The target was a Nudix hydrolase domain-containing protein from Bacteroidota.

Target sequence: MNSIHRFTVRVYGLLVNNNNEILLSKEKIGAFHFTKFPGGGLEFGEGIKDCLVREFKEEMNIDIVVEDHFYTTDFFQKSAFRESDQLLAIYYKVTSLDQLSAIRLDEFDIENNGRIEQQQFVWVPIHQLTTEIVTFPIDKLVVNMLIATYN

Starting minibinder sequence: GELTNEEFERETAIRALHFLQLAAKANGRESISAEEIEAMSPEEIKRLLREGGREALKEDTFDREKNEALLAKMSKEQRDRVGQLFFALFHQ

Structure prediction before any mutation:
Amino acid sequence: MNSIHRFTVRVYGLLVNNNNEILLSKEKIGAFHFTKFPGGGLEFGEGIKDCLVREFKEEMNIDIVVEDHFYTTDFFQKSAFRESDQLLAIYYKVTSLDQLSAIRLDEFDIENNGRIEQQQFVWVPIHQLTTEIVTFPIDKLVVNMLIATYN
Amino acid sequence: GELTNEEFERETAIRALHFLQLAAKANGRESISAEEIEAMSPEEIKRLLREGGREALKEDTFDREKNEALLAKMSKEQRDRVGQLFFALFHQ
């Protein structure tokens, strides 16, 4: 076993519209389907807020304002897919400088790591949000926090 | 690295099988069979995958030949089923 000697830092944006719906990303890698909060990996040379601005521009072609911090993981999580890494996940509230109608809602192809994957953005009413709607364990914790906040 | 979707699916399934084998070993068994995996509910598979994940933190031995032999006994559908459950638990 290689020892852990790197961090993967992933940063996610919580974008809620005027109808109290939150934006999620439904994705496919071949046979694998998953639903997550929009965001991505922090790169060297950028801050957390820069990362969110970059990711939302890249994925949705919208400019955002990064608002309040929401949650950061405080437990150890080893990556099962990157053998040398442990994970730090960070969630911020965000608002859009663009009209939210600019976000496409059809499924589209994306190229990632030399393969074609699929992505589709969806608005989910927070009062209908459950942990089963999102795939990954850390996102399920955030869903529980959101439910408590909006009830 | 760069993997095709099929290669990524295959490697994910192999890693899932590794975790299942670690869980089997932790429970005093030498291995788990394709037939046993097919008979399990998704919840049983997830429980073993979580146990295998805990065992992987203690032990880093990976037997690719053993897991490829097990994979070869599984249909595409069976491979994707365990792969999807592993992906959902560990990909983030």

All structures and binding outcomes described here came from computational prediction rather than measurement.

The first variant, G53Y, gave a predicted gain in binding over the starting design. Glycine, in binder helix 3, had made no lasting contact with the target, whereas tyrosine lay against target K78 and hydrogen-bonded to its backbone. Tyrosine probably suited the site because it offers both a ring to cover lysine's aliphatic stem and a hydroxyl for polar contact. This variant became the incumbent.

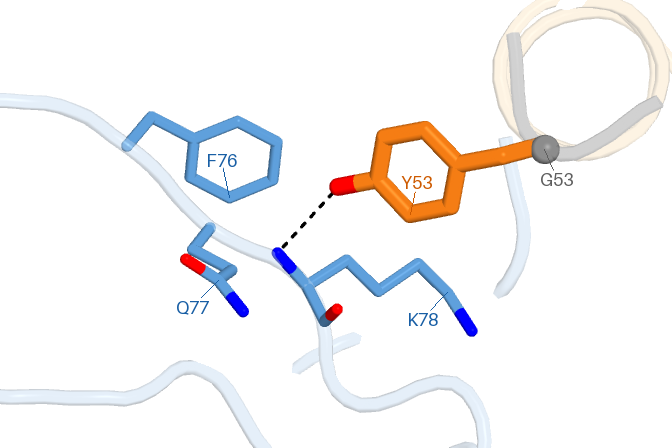
G53Y beside target F76, Q77 and K78, with the old side chain in gray, the new one in orange and target residues in blue. Dashes in these pictures mark polar contacts in a single prediction; some don't hold up in repeat predictions, and the text doesn't count them.

With L57W+D80E+H91F, predicted binding was weaker than the incumbent's. Tryptophan in helix 3 met the same target residues as leucine had, F76 and K78, and phenylalanine near the binder's C terminus added target I29 to histidine's partners, F81 and F136. However, glutamate in helix 5 lost aspartate's contact with target A31. Elsewhere, binder R15 lost its salt bridge to target E83, and binder E2 and N5 gave up some packing. These losses may have outweighed the additions, and the variant was dropped.

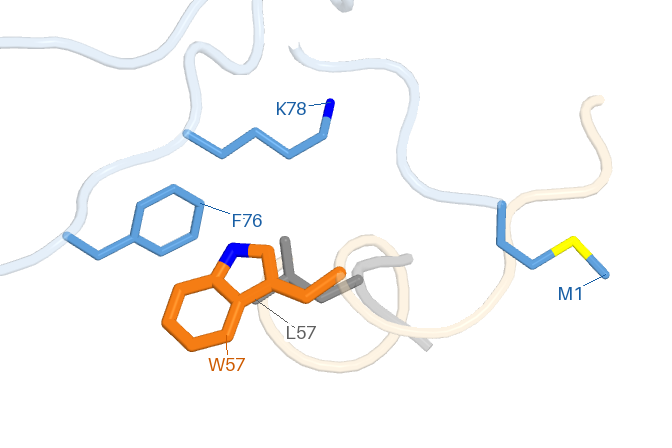
L57W with target M1, F76 and K78.

D60N left predicted binding essentially unchanged. This binder loop aspartate sat near the like charge of target E83, and asparagine replaced that pairing with a hydrogen bond. At the same time, binder R15 traded its salt bridge with E83 for packing and a backbone hydrogen bond at target F81. The effects may have cancelled, and the incumbent kept D60.

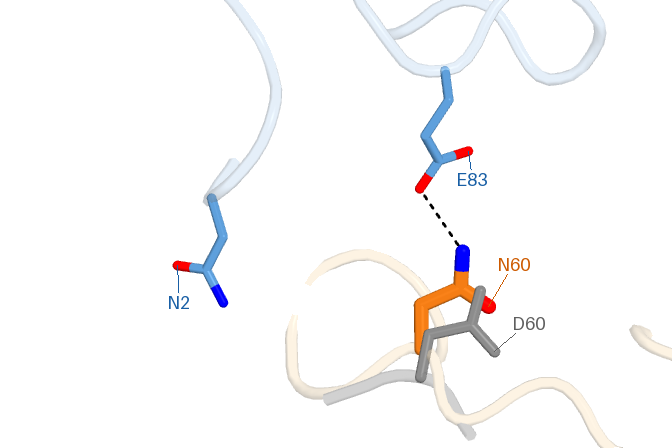
D60N with target N2 and E83.

E9L+F86L+F90W produced a large predicted loss. In helix 1, leucine reached target I29 but could not reproduce glutamate's hydrogen bond to the backbone of target A31. In helix 5, both phenylalanines had covered target A80 and F81; now binder L86 touched only F81, and W90 only A80. Binder F8 also parted from F81. Poorer coverage of this hydrophobic patch and the missing hydrogen bond were both plausible causes.

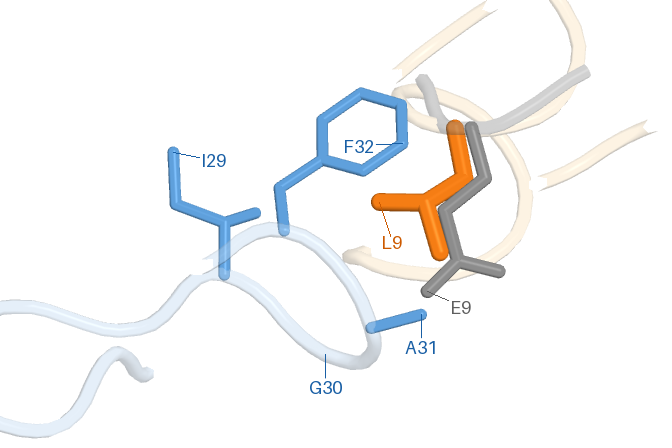
E9L with target I29, G30, A31 and F32.

L57R was predicted to diminish binding sharply. Arginine in helix 3 still rested on target F76 and K78, so the contacts alone did not explain the result. A positive charge may have been costly beside that lysine, where leucine had supplied neutral, nonpolar surface.

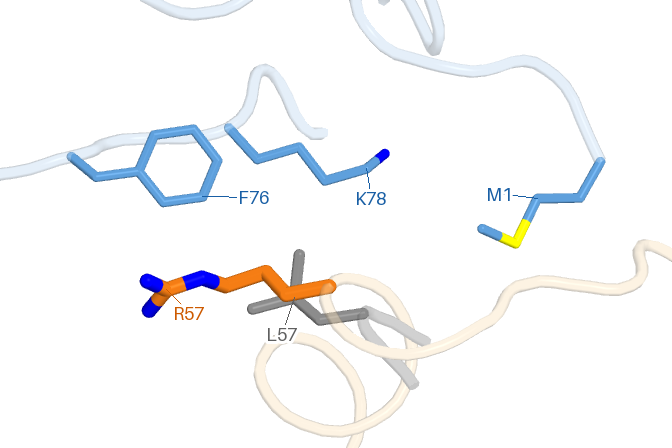
L57R with target M1, F76 and K78.

For E2N+T4Y+Y53H, predicted binding was much weaker. Histidine preserved tyrosine's packing and backbone hydrogen bond at target K78, and the contact changes lay instead at the binder's N terminus. Asparagine left target N113 and only grazed I116. The new Y4 leaned on target R115, but binder L3 lost its backbone hydrogen bond to that arginine, and binder N5 no longer lay against it. A disturbed N-terminal loop may have been responsible, although a cost from the smaller ring at position 53 could not be excluded.

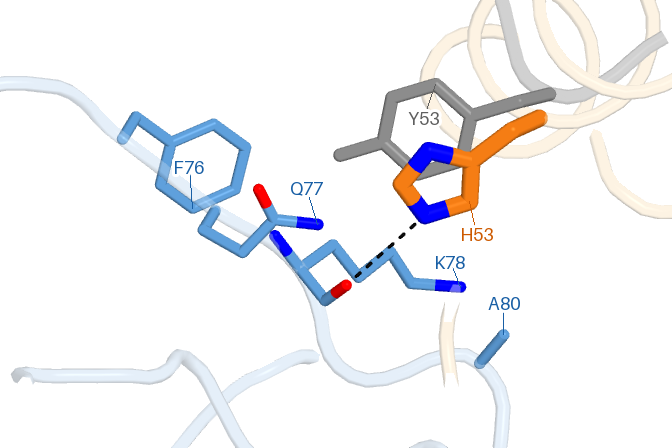
Y53H with target F76, Q77, K78 and A80.

G1S made no appreciable difference to predicted binding. Neither glycine nor serine at the binder's N-terminal tip engaged the target consistently, so the added hydroxyl presumably had little to act on. The incumbent still carried G53Y alone.

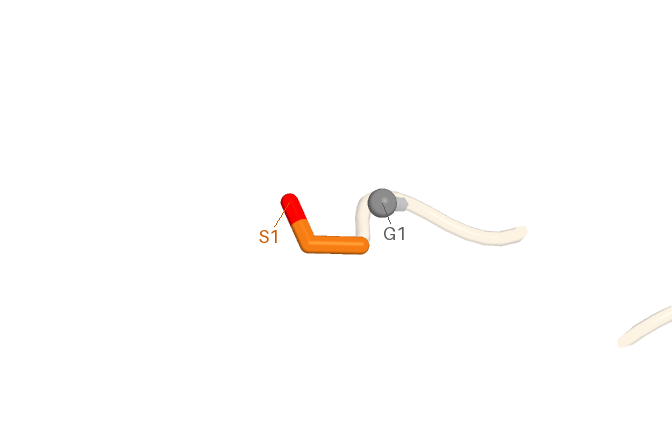
G1S, with no target residue near enough to be drawn.

F8L+E9R+F19E brought a large predicted loss, and the binder could no longer be placed reliably on the target. In the incumbent, all three side chains worked from helix 1: F8 nestled among target I29, F32 and F81, E9 hydrogen-bonded to the target A31 backbone, and F19 covered target A80. Shrinking the first, reversing the charge of the second and putting a carboxylate in place of the third could each have undermined that face of the helix.

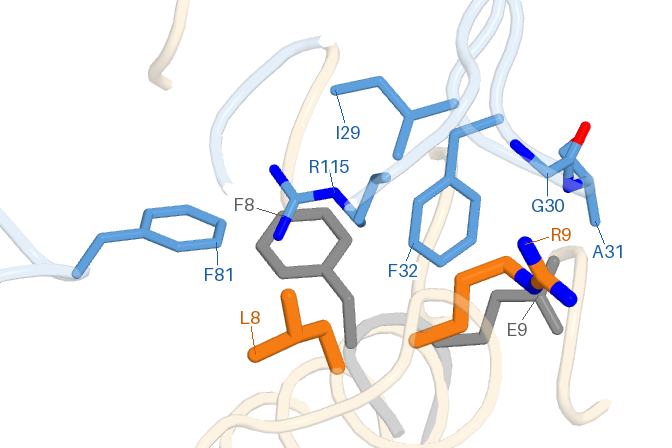
F8L and E9R, with the variant overlaid on the incumbent's pose, beside target I29, G30, A31, F32, F81 and R115.

T4V+D60S+Q84L was predicted to diminish binding greatly. Leucine in helix 5 stayed against target F32 but lacked the amide with which glutamine had hydrogen-bonded to the backbone of target H33. Valine and serine, both in loops, found no regular partners, and binder E2, L3 and F8 lost contacts with target N113, R115 and F81, respectively. Any relief from removing the negative charge near target E83 was apparently too small to compensate.

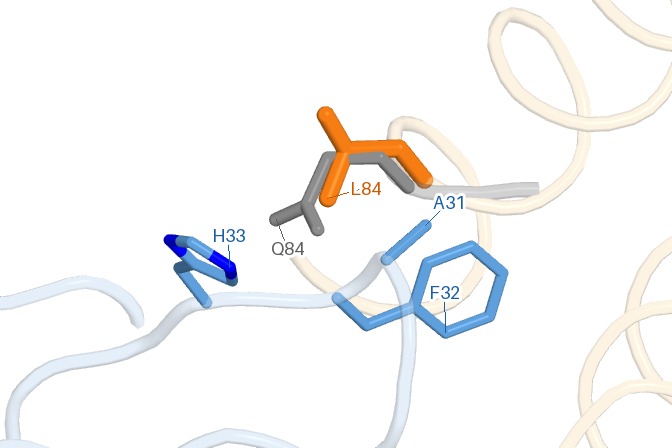
Q84L with target A31, F32 and H33.

Predicted binding was far weaker with F8I+E9L+F86L. No dependable arrangement of the complex emerged, so the new contacts could not be read. The substitutions removed the binder rings that had met target I29, F32, A80 and F81, along with the carboxylate that had bonded to the A31 backbone. E9L and F86L had also appeared together in an earlier loss, suggesting that hydrophobicity alone was insufficient here, though neither was tested separately.

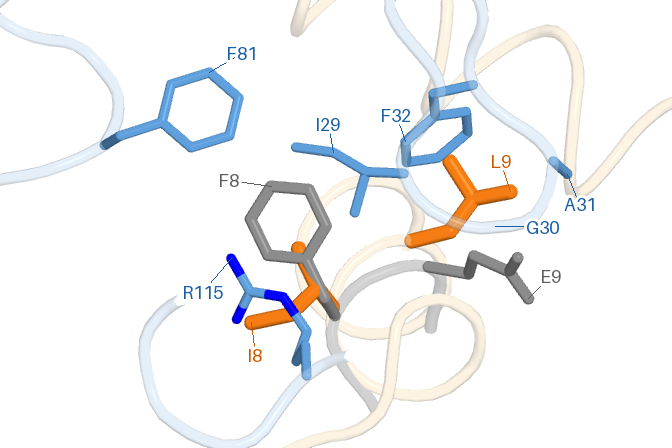
F8I and E9L, with the variant superposed on the incumbent's pose, near target I29, G30, A31, F32, F81 and R115.

T12V caused a large predicted loss and left the binder's placement uncertain. Threonine in helix 1 had sat against target F32 and F81. Valine is almost the same size and might seem a natural partner for those rings, so the packing offered no explanation. Threonine's hydroxyl may have supported the local geometry in a way the target contacts did not reveal.

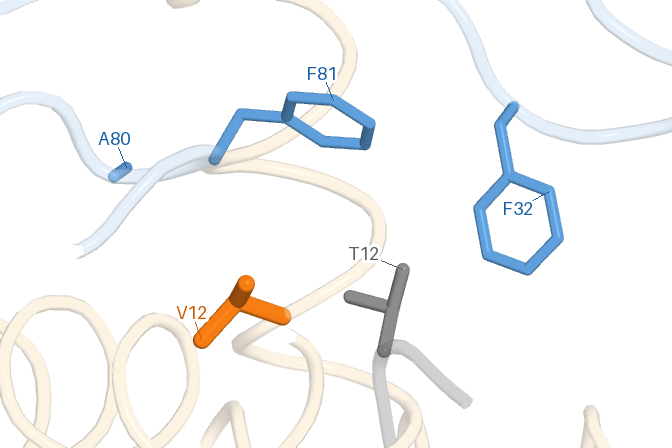
T12V with target F32, A80 and F81.

With R15F, predicted binding was much weaker. Arginine in helix 1 had formed the salt bridge to target E83, while phenylalanine found no stable contact in exchange. Hydrogen bonds also disappeared between the binder L3 backbone and target R115, and between binder Q92 and the target I138 backbone. The charge pair probably helped seat the binder as a whole.

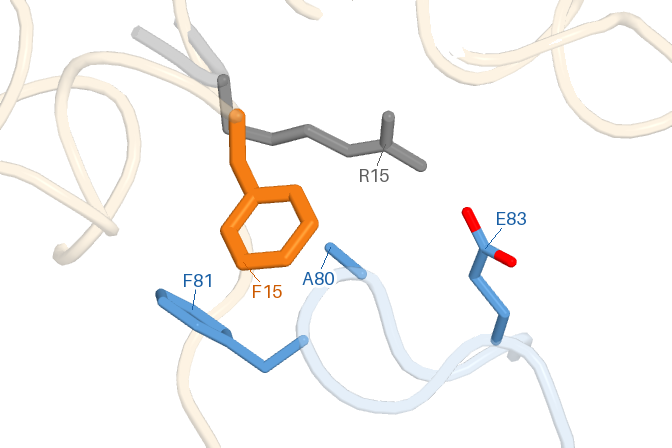
R15F with target A80, F81 and E83.

L3A+T12D+F90L led to a steep predicted loss, with no trustworthy model of the bound state. Aspartate would have brought a charge against target F32 and F81, and leucine removed the helix 5 ring that had covered target A80 and F81. Binder L3 had bonded to target R115 through its backbone, which alanine retains. Given T12V, position 12 was a reasonable suspect, but this variant did not isolate it.

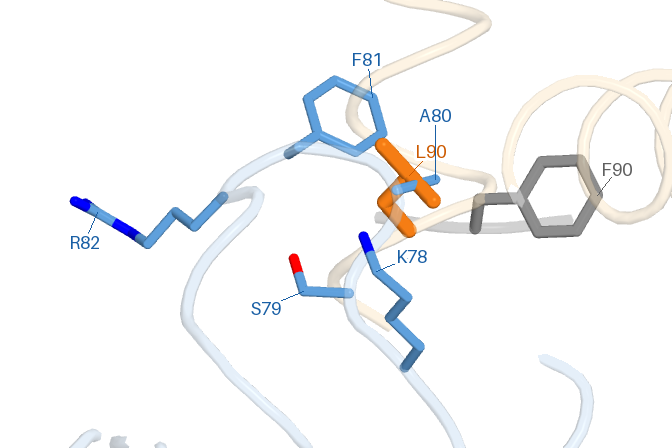
F90L, with the variant overlaid on the incumbent's pose, beside target K78, S79, A80, F81 and R82.

G1S+F87L+H91L was predicted to boost binding. In helix 5, L87 gave up phenylalanine's contact with target I29 but kept F32, F34 and F136. Just beyond that helix, binder L91 retained histidine's contacts with target F81 and F136 and added F34, while binder E2 picked up target G114. Serine again had no steady partner and had been neutral alone, so the gain probably came from one or both leucines fitting the target's aromatic cluster better. All three substitutions joined G53Y in the new incumbent.

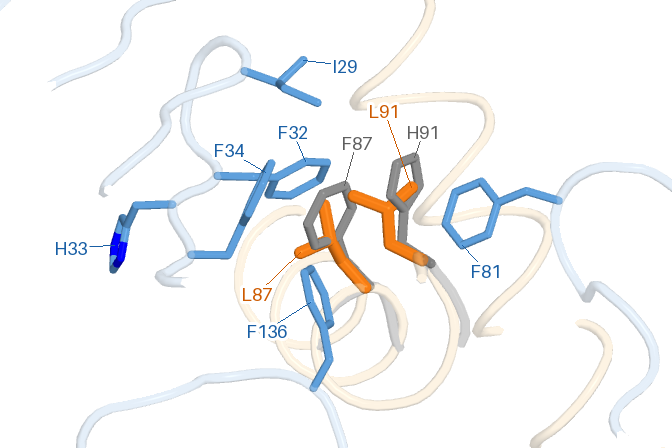
F87L and H91L with target I29, F32, H33, F34, F81 and F136.

Against that incumbent, D60K+D80F+F90Y showed a large predicted loss. Lysine in the binder loop formed no salt bridge with target E83 and merely brushed M1. In helix 5, phenylalanine kept the contact with target A31 and added F32, but tyrosine held only target A80 and lost F81. Its hydroxyl may have fitted that nonpolar patch poorly, although the other substitutions could also have contributed. None was kept.

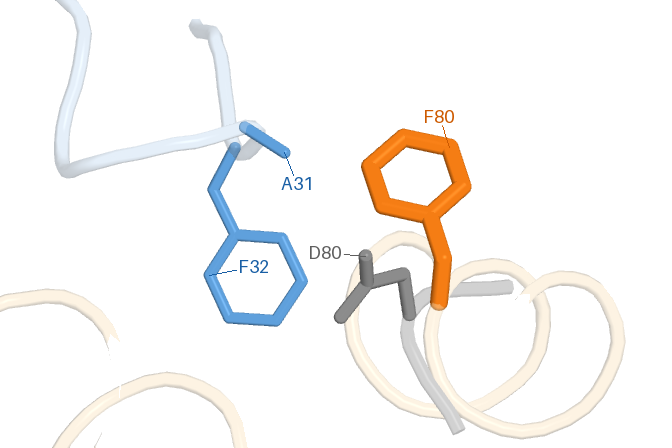
D80F with target A31 and F32.

The best design overall was G1S+G53Y+F87L+H91L, whose predicted binding was much stronger than the starting design's and whose interface was modelled with confidence.

Final sequence: SELTNEEFERETAIRALHFLQLAAKANGRESISAEEIEAMSPEEIKRLLREGYREALKEDTFDREKNEALLAKMSKEQRDRVGQLFLALFLQ

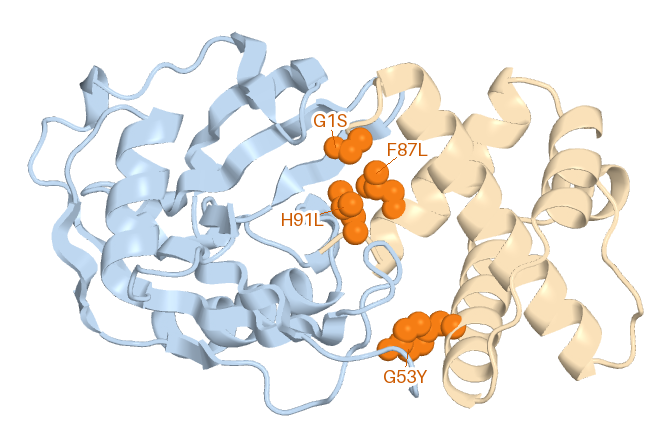
The whole final complex, with the target in pale blue, the binder in pale orange and side chains that differ from the start as orange spheres.

Taken together, the predictions favored a binder that covered the target's hydrophobic surface of I29, F32, F34, A80, F81 and F136 with closely fitted side chains. On the binder, that meant phenylalanines at 8, 19, 86 and 90, threonine at 12, and leucines at 87 and 91, although only position 12 among these was tested alone. Beside target F76 and K78, they favored a neutral leucine at binder position 57 and a tyrosine at 53 that could both pack and hydrogen-bond.

Around this core, the favored designs kept specific polar contacts. Binder R15 paired with target E83, and binder N5, E9 and Q84 hydrogen-bonded to the backbones of target I116, A31 and H33. Binder Q92, which like N5 was never varied, bonded to target Y12, Y91 and D139 in the final model.

The clearest things to avoid on the binder were valine at 12, phenylalanine at 15 and arginine at 57. Combined substitutions argued more tentatively against smaller side chains at 8 and 86, replacing F90, or trading the hydrogen bonds of E9 and Q84 for nonpolar bulk. No variant that removed the charge of binder D60 gave a predicted gain, despite its closeness to target E83.